# Side-chain replacements in a minibinder against a RelE/StbE family toxin

The binder covers a mixed surface on its target, an addiction module toxin of the RelE/StbE family from Bifidobacteriaceae. Helices and a strand from the target's N-terminal region present hydrophobic side chains among charged ones, and a helix near the C-terminus extends the site. All structures and binding outcomes described here are inferred by computation rather than observed in experiments.

Target sequence: MVCEKRRLLTIKSFDNDYKKIRKKHINTEDFLAVFQALIDNNQQLLKSKYRDHALTGSWKGYRELHVQPDLLLIYWVDGLSVSLVLVRAGNHDELFSNAHTNSKIIRKYSEMVSNTLTLLAKSKDS

Starting 74-residue minibinder: NEELEEMIPQKGLREILYDAAKKIARRYIKKHGSSDPEKIAEEALKQALRMKEYNKRRAKKIYKKLLKYVKKLQ

Backbone model:
Amino acid sequence: MVCEKRRLLTIKSFDNDYKKIRKKHINTEDFLAVFQALIDNNQQLLKSKYRDHALTGSWKGYRELHVQPDLLLIYWVDGLSVSLVLVRAGNHDELFSNAHTNSKIIRKYSEMVSNTLTLLAKSKDS
Amino acid sequence: NEELEEMIPQKGLREILYDAAKKIARRYIKKHGSSDPEKIAEEALKQALRMKEYNKRRAKKIYKKLLKYVKKLQ
């Protein structure tokens, strides 16, 4: 039986975050290494190198890891579609300030994640 | 359904792949010297696209941008 790799998706909030990040001269190969670890579901690497962990509170259900010491990635894991949805990327203050811990804003992220997963499911049915 | 699949948002992923392919191309030129820009762009994009779920149409857009970049770099 061939192990199925996880599909990697994004939402608009992540896309906007990346536009800002690319202006700051980041090492994009660090992102690719993280993405490969996520796609492969390499739990040892995710936990040890990238300090991957579940978020709590308003972010319950989401996961976070460190692409770099102060470059964080927030994402959602969907077991049914074997998918990951990238939600936000940025430093700690950008992601966890009072403006970004508002449950209304996080609910909007959840709606975008759900919509993306619905589109994926529809594309597979065709 | 090709139309539905194109609606799936992957703009940020595309930008990351392009940025990474540019760095891979620069490294390739540094290691092997200036050469055929099409071969350099193809190899760099191949390495950046290890994730496999990226469709050929979107990959072609990245390739065209990357080829233009590699030609300017040399």

In the starting complex, the binder's helix 2 lies across target Tyr18, Leu32 and Phe35. Helix 1 and the following loop meet the target's C-terminal helix, while helix 3 reaches target Phe35 and Ile39. Each mutant is made from, and compared with, the current lead, meaning the best design so far.

## Helix 2 and the loop after helix 3

The E15Q mutant's predicted affinity is about the same as that of the starting design. Binder Glu15 rests against target Tyr18 and forms a salt bridge with target Arg22. Glutamine gives up the charge but touches both residues, which suggests that this salt bridge is dispensable. The replacement is not kept.

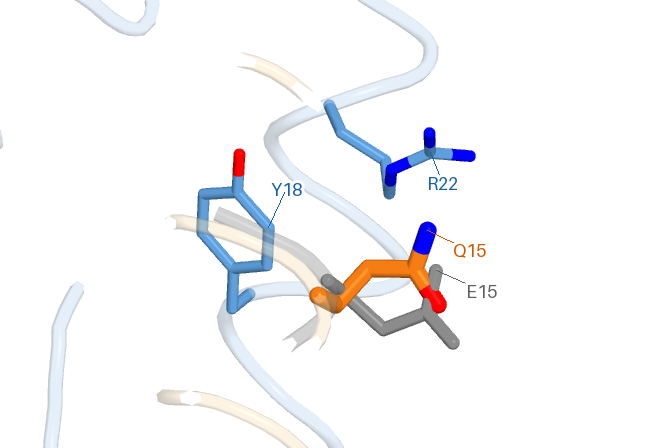
E15Q beside target Tyr18 and Arg22, with the old side chain in gray, the new one in orange and target residues in blue. Dashes in these pictures mark polar contacts in a single prediction; some don't hold up in repeat predictions, and the text doesn't count them.

For the binder carrying L17E, the computed association is on par with that of the current lead, which stays in place. Leucine and glutamate both only graze target Leu32, so the position probably lies too far outside the interface for the new charge to matter.

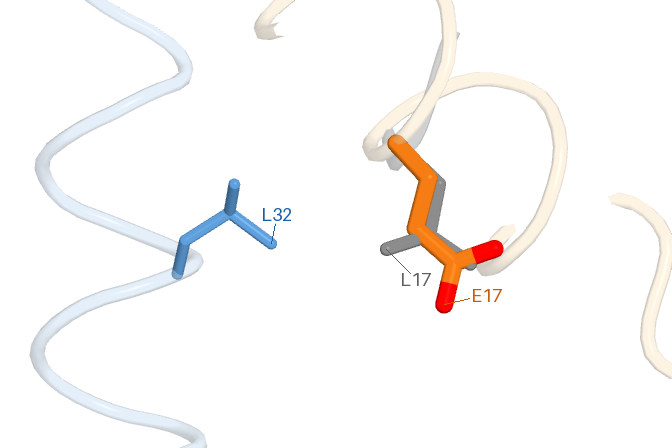
L17E and target Leu32.

The K52V form is predicted to grip the target far more tightly. Neither lysine nor valine makes a lasting target contact from this loop position, so direct contacts do not explain the gain. Elsewhere, binder Glu5 gains a hydrogen bond to target Ser123, and binder Leu13 and Asp19 settle against target Leu9 and Leu32, respectively, while binder Arg27 loses its salt bridge to target Glu29. The replacement may act by changing how the binder sits. This mutant becomes the current lead, and K52V is carried forward.

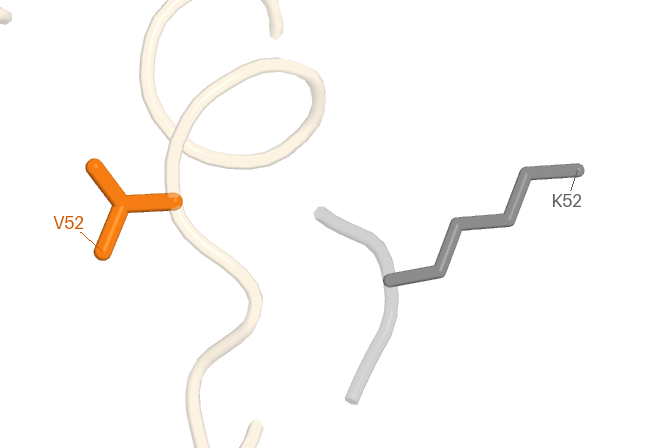
K52V, with the old binder laid onto the new pose and no target residue close enough to be drawn.

## The hydrophobic patch and its rim

Carrying I16V, the binder is expected to bind worse than the current lead. Binder Ile16 fits against target Leu8, Tyr18 and Phe35. Valine, one carbon smaller, keeps the two aromatic contacts but no longer reaches Leu8, probably leaving this hydrophobic pocket underfilled.

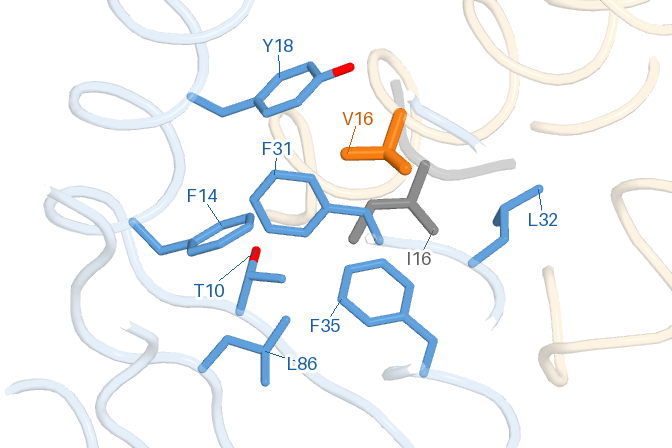
I16V among target residues including Phe14, Tyr18, Leu32 and Phe35.

The A20T mutant's modelled affinity is lower than the current lead's. Binder Ala20 only brushes target Leu32, whereas threonine presses against it, and binder Asp19 loses its own contact with that leucine. Placing a hydroxyl group beside a nonpolar side chain may cost more than the closer contact returns.

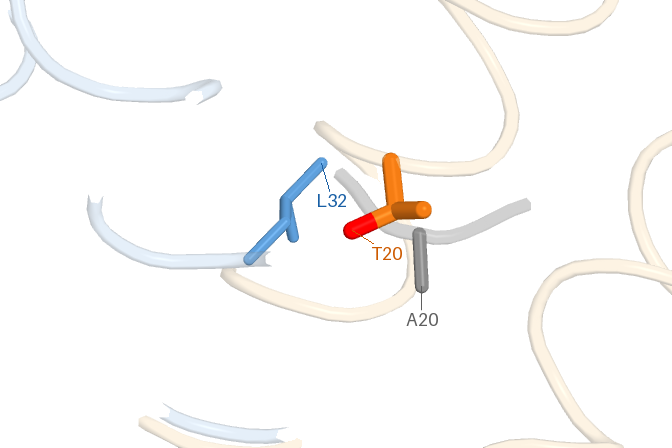
A20T next to target Leu32.

With G12S, the computed association is strongly disfavored relative to the current lead. Binder Gly12 forms a backbone hydrogen bond to target Asp15. Serine keeps that bond, adds another to the same residue and touches target Phe14, but binder Glu15 loses its packing and binder Asp19 its hydrogen bond with target Tyr18. Even a small side chain here seems to disturb the seating of helix 2.

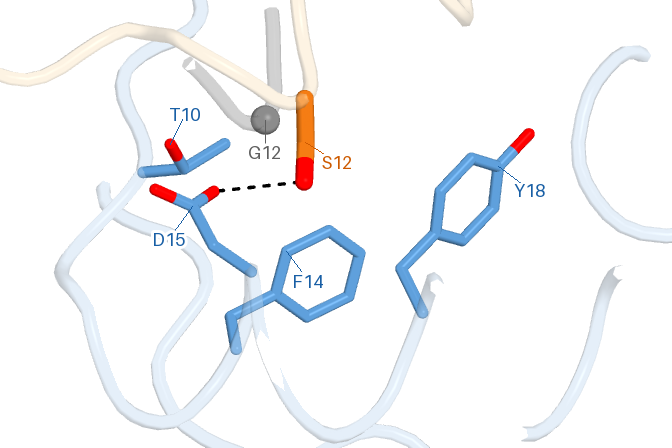
G12S with target Thr10, Phe14, Asp15 and Tyr18.

The M51Y form is predicted to hold the target less tightly. In helix 3, binder Met51 spans target Phe35, Gln36 and Ile39, whereas tyrosine retains only Gln36. The rigid ring apparently cannot follow the hydrophobic surface as flexible methionine does, and polar contacts gained elsewhere do not make up the difference.

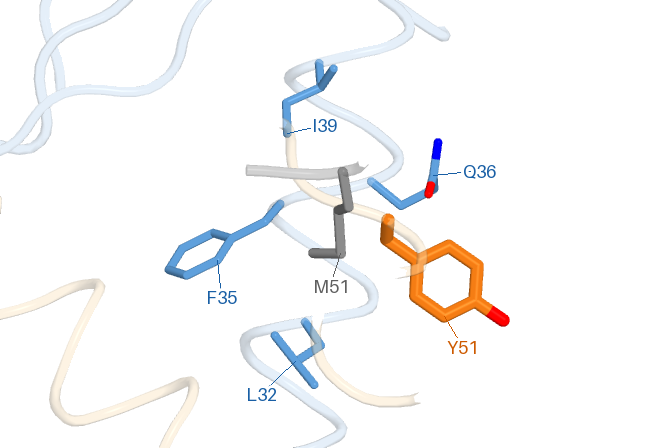
M51Y with target Leu32, Phe35, Gln36 and Ile39.

## Helix 1 at the target's C-terminal helix

Carrying E5Q, the binder is expected to bind much like the current lead. Binder Glu5 forms a salt bridge with target Arg7 and a hydrogen bond with target Ser123. Glutamine makes neither but still lies against Ser123, so the negative charge appears unnecessary. The current lead keeps its glutamate.

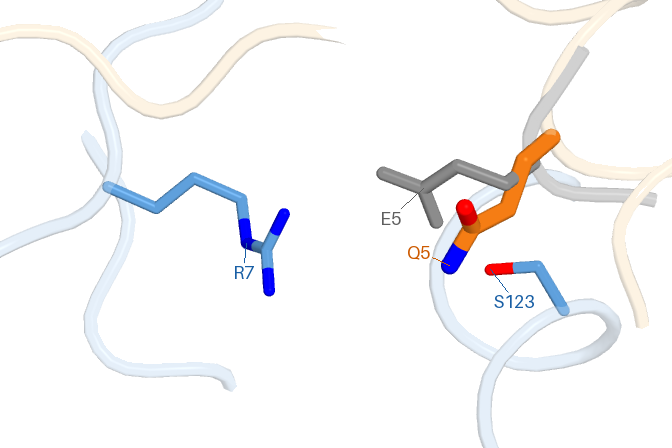
E5Q with target Arg7 and Ser123.

The E5D mutant's predicted affinity falls below that of the current lead. Aspartate preserves the salt bridge to target Arg7 but no longer reaches target Ser123, and neighboring binder Leu4 loses contact with target Lys122. Read alongside the glutamine result, this suggests that length matters more than charge at binder position 5.

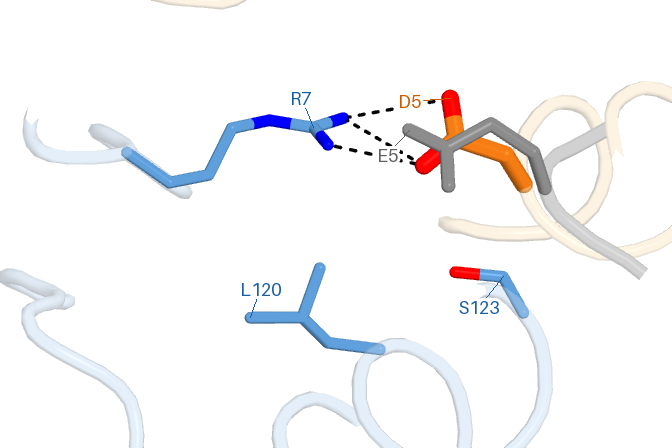
E5D with target Arg7, Leu120 and Ser123.

## The target-facing sides of helices 2 and 3

For the binder carrying I16F, the modelled association is much weaker than that of the current lead. Phenylalanine touches target Leu32 and Phe35 but gives up isoleucine's contacts with target Leu8 and Tyr18. Since valine also falls short, the pocket seems to select for size and shape as well as hydrophobicity.

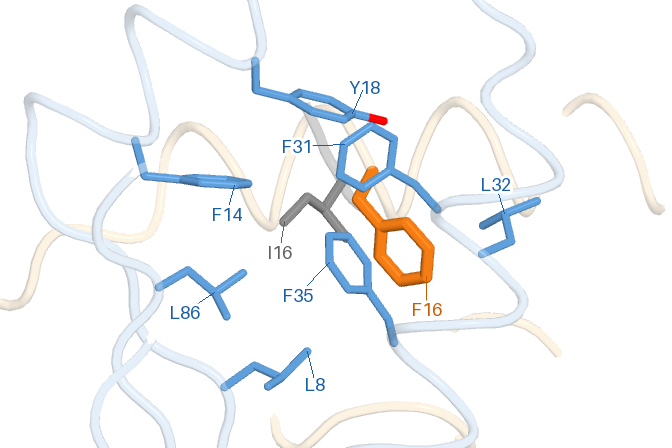
I16F among target residues including Leu8, Tyr18, Leu32 and Phe35.

The D19F form is predicted to grip the target far less tightly. Binder Asp19 forms a hydrogen bond with target Tyr18 and a salt bridge with target Arg22, and it rests on target Thr28 and Leu32. Phenylalanine can supply neither polar interaction, a likely reason for the loss, although the mutant cannot be placed reliably enough to read its contacts.

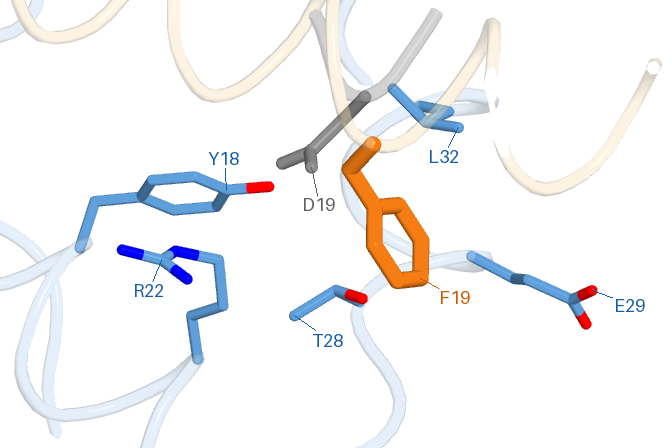
D19F with target Tyr18, Arg22, Thr28, Glu29 and Leu32.

Carrying G12E, the binder is expected to bind far worse than the current lead. No dependable binding arrangement emerges, so the new contacts are unknown. Glutamate would add bulk and a like charge where the glycine backbone meets target Asp15. Because neutral serine is also very costly, lack of room is the simplest shared explanation.

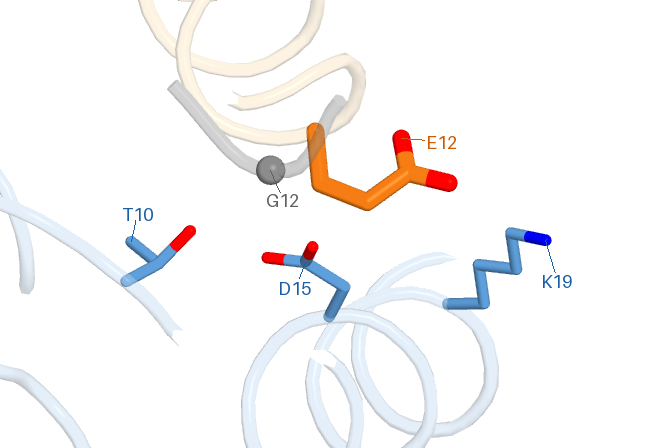
G12E with target Thr10, Asp15 and Lys19.

The A20E mutant's computed affinity is lower than the current lead's. Glutamate lies against target Leu32, which alanine scarcely reaches, while contacts elsewhere lapse, including that of binder Leu13 with target Leu9. As with threonine, a polar group seems poorly suited to this nonpolar neighbor.

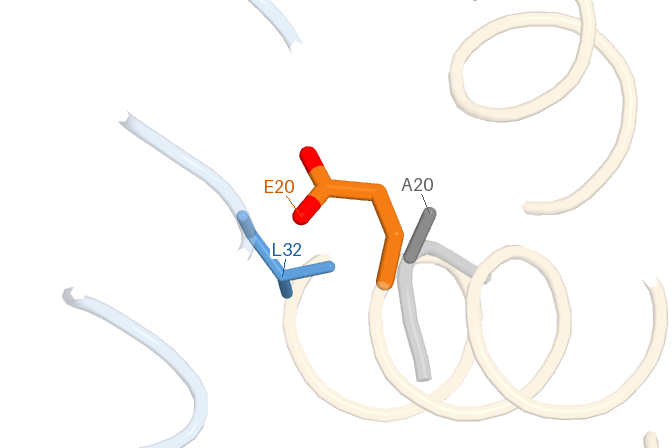
A20E beside target Leu32.

With A20I, the predicted association is on par with that of the current lead. Like alanine, isoleucine makes only glancing contact with target Leu32. Other contacts are traded, with binder Met51 and Val52 engaging target Leu8 while binder Glu5 loses both polar interactions. Tolerance of this larger side chain points to polarity, more than size, as the drawback of threonine and glutamate. Alanine is retained.

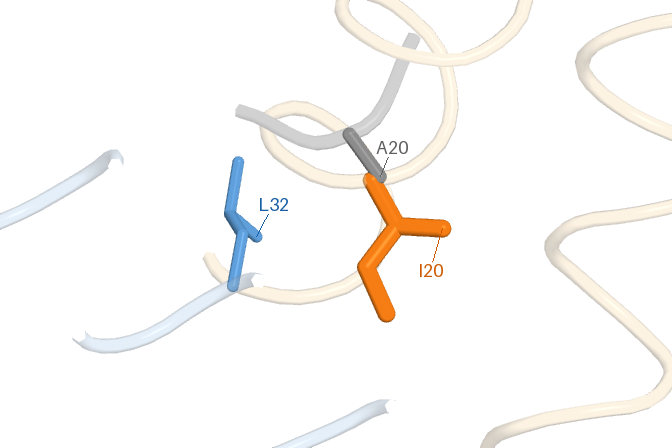
A20I beside target Leu32.

The D19I form is modelled as holding the target far less tightly. Its position on the target is too uncertain to assign contacts. Isoleucine, like phenylalanine, cannot reproduce aspartate's bonds to target Tyr18 and Arg22, which supports the inference that hydrophobic bulk is no substitute for those interactions.

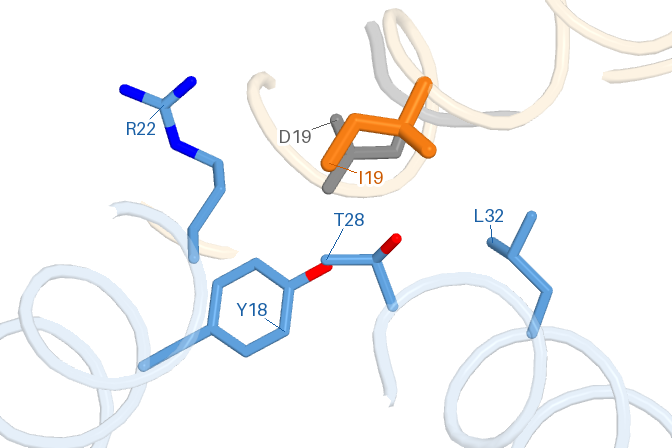
D19I with target Tyr18, Arg22, Thr28 and Leu32.

Carrying M51A, the binder is predicted to bind worse than the current lead. Alanine still touches target Gln36 but falls short of target Phe35 and Ile39. Tyrosine loses the same two contacts, so methionine's contribution probably lies in covering this hydrophobic pair.

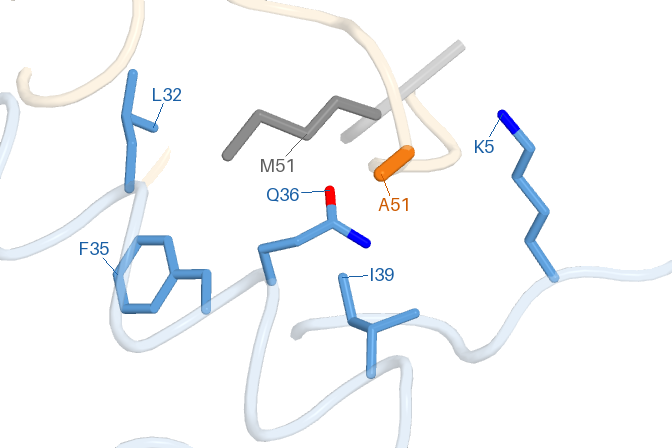
M51A with target residues including Phe35, Gln36 and Ile39.

## The polar edge of helix 2

The E15D mutant's predicted affinity is higher than that of the current lead. Binder Asp15 stays against target Tyr18 and Arg22 but lacks glutamate's salt bridge to that arginine, a bond the earlier glutamine mutant also does without. The contacts do not explain the gain, though a shorter side chain may lose less freedom of motion on binding. E15D is carried forward, making K52V+E15D the current lead.

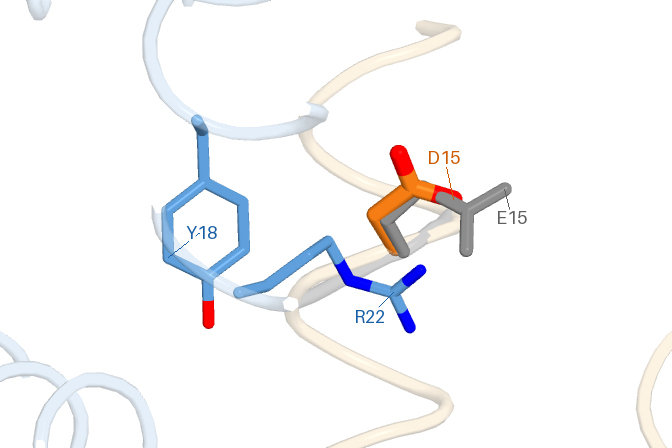
E15D with target Tyr18 and Arg22.

For the binder carrying K11N, the computed association is about level with that of the current lead. Lysine and asparagine each only skim target Asp15, so the opposite charges of the original pair seem to contribute little. The replacement is not kept.

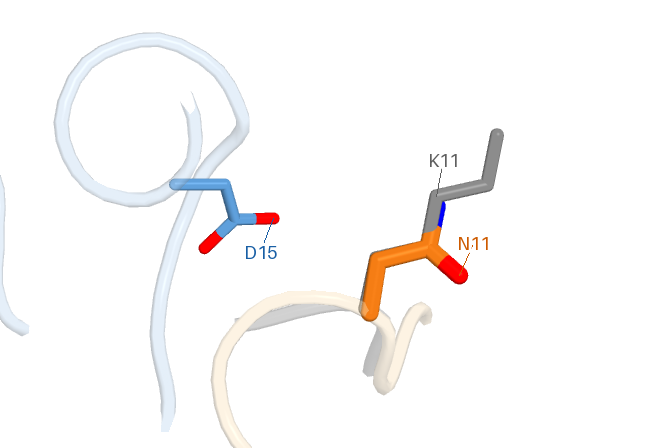
K11N near target Asp15.

## The interface as a whole

The best design of the series is K52V+E15D, which is predicted to bind far better than the starting design and has a confidently modelled interface.

Final sequence: NEELEEMIPQKGLRDILYDAAKKIARRYIKKHGSSDPEKIAEEALKQALRMVEYNKRRAKKIYKKLLKYVKKLQ

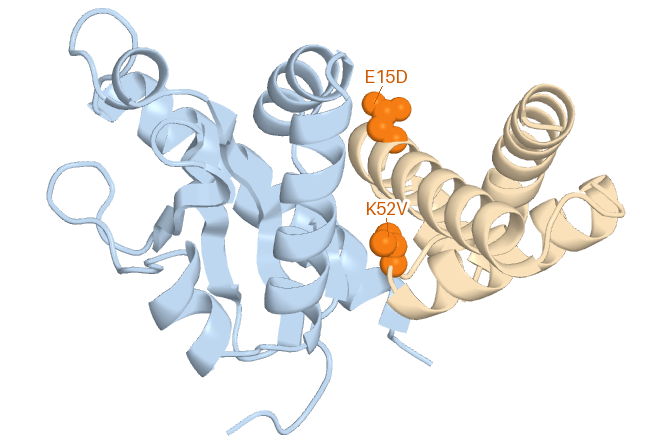
The whole final complex, with the target in pale blue, the binder in pale orange and the side chains changed by K52V+E15D as orange spheres.

The predictions favor a binder whose helix 2 fits closely at three positions. Binder Gly12 leaves room for the backbone to meet target Asp15, binder Ile16 fills the pocket formed by target Leu8, Tyr18 and Phe35, and binder Asp19 offers a carboxylate to target Tyr18 and Arg22. From helix 3, the long, flexible Met51 covers target Phe35 and Ile39.

Around this core, the predictions favor valine over lysine at binder position 52, apparently through an indirect effect, and aspartate over glutamate at position 15. Binder position 5 accepts glutamate or glutamine, position 20 accepts nonpolar alanine or isoleucine, and positions 11 and 17 each tolerate the one replacement tried.

The binder changes with the largest predicted costs are a side chain at position 12, an aromatic ring at 16 and a hydrophobic residue at 19. The predictions also argue against shortening the side chain at 5 or 16, placing a polar group at 20, and exchanging Met51 for a much smaller or a rigid aromatic residue.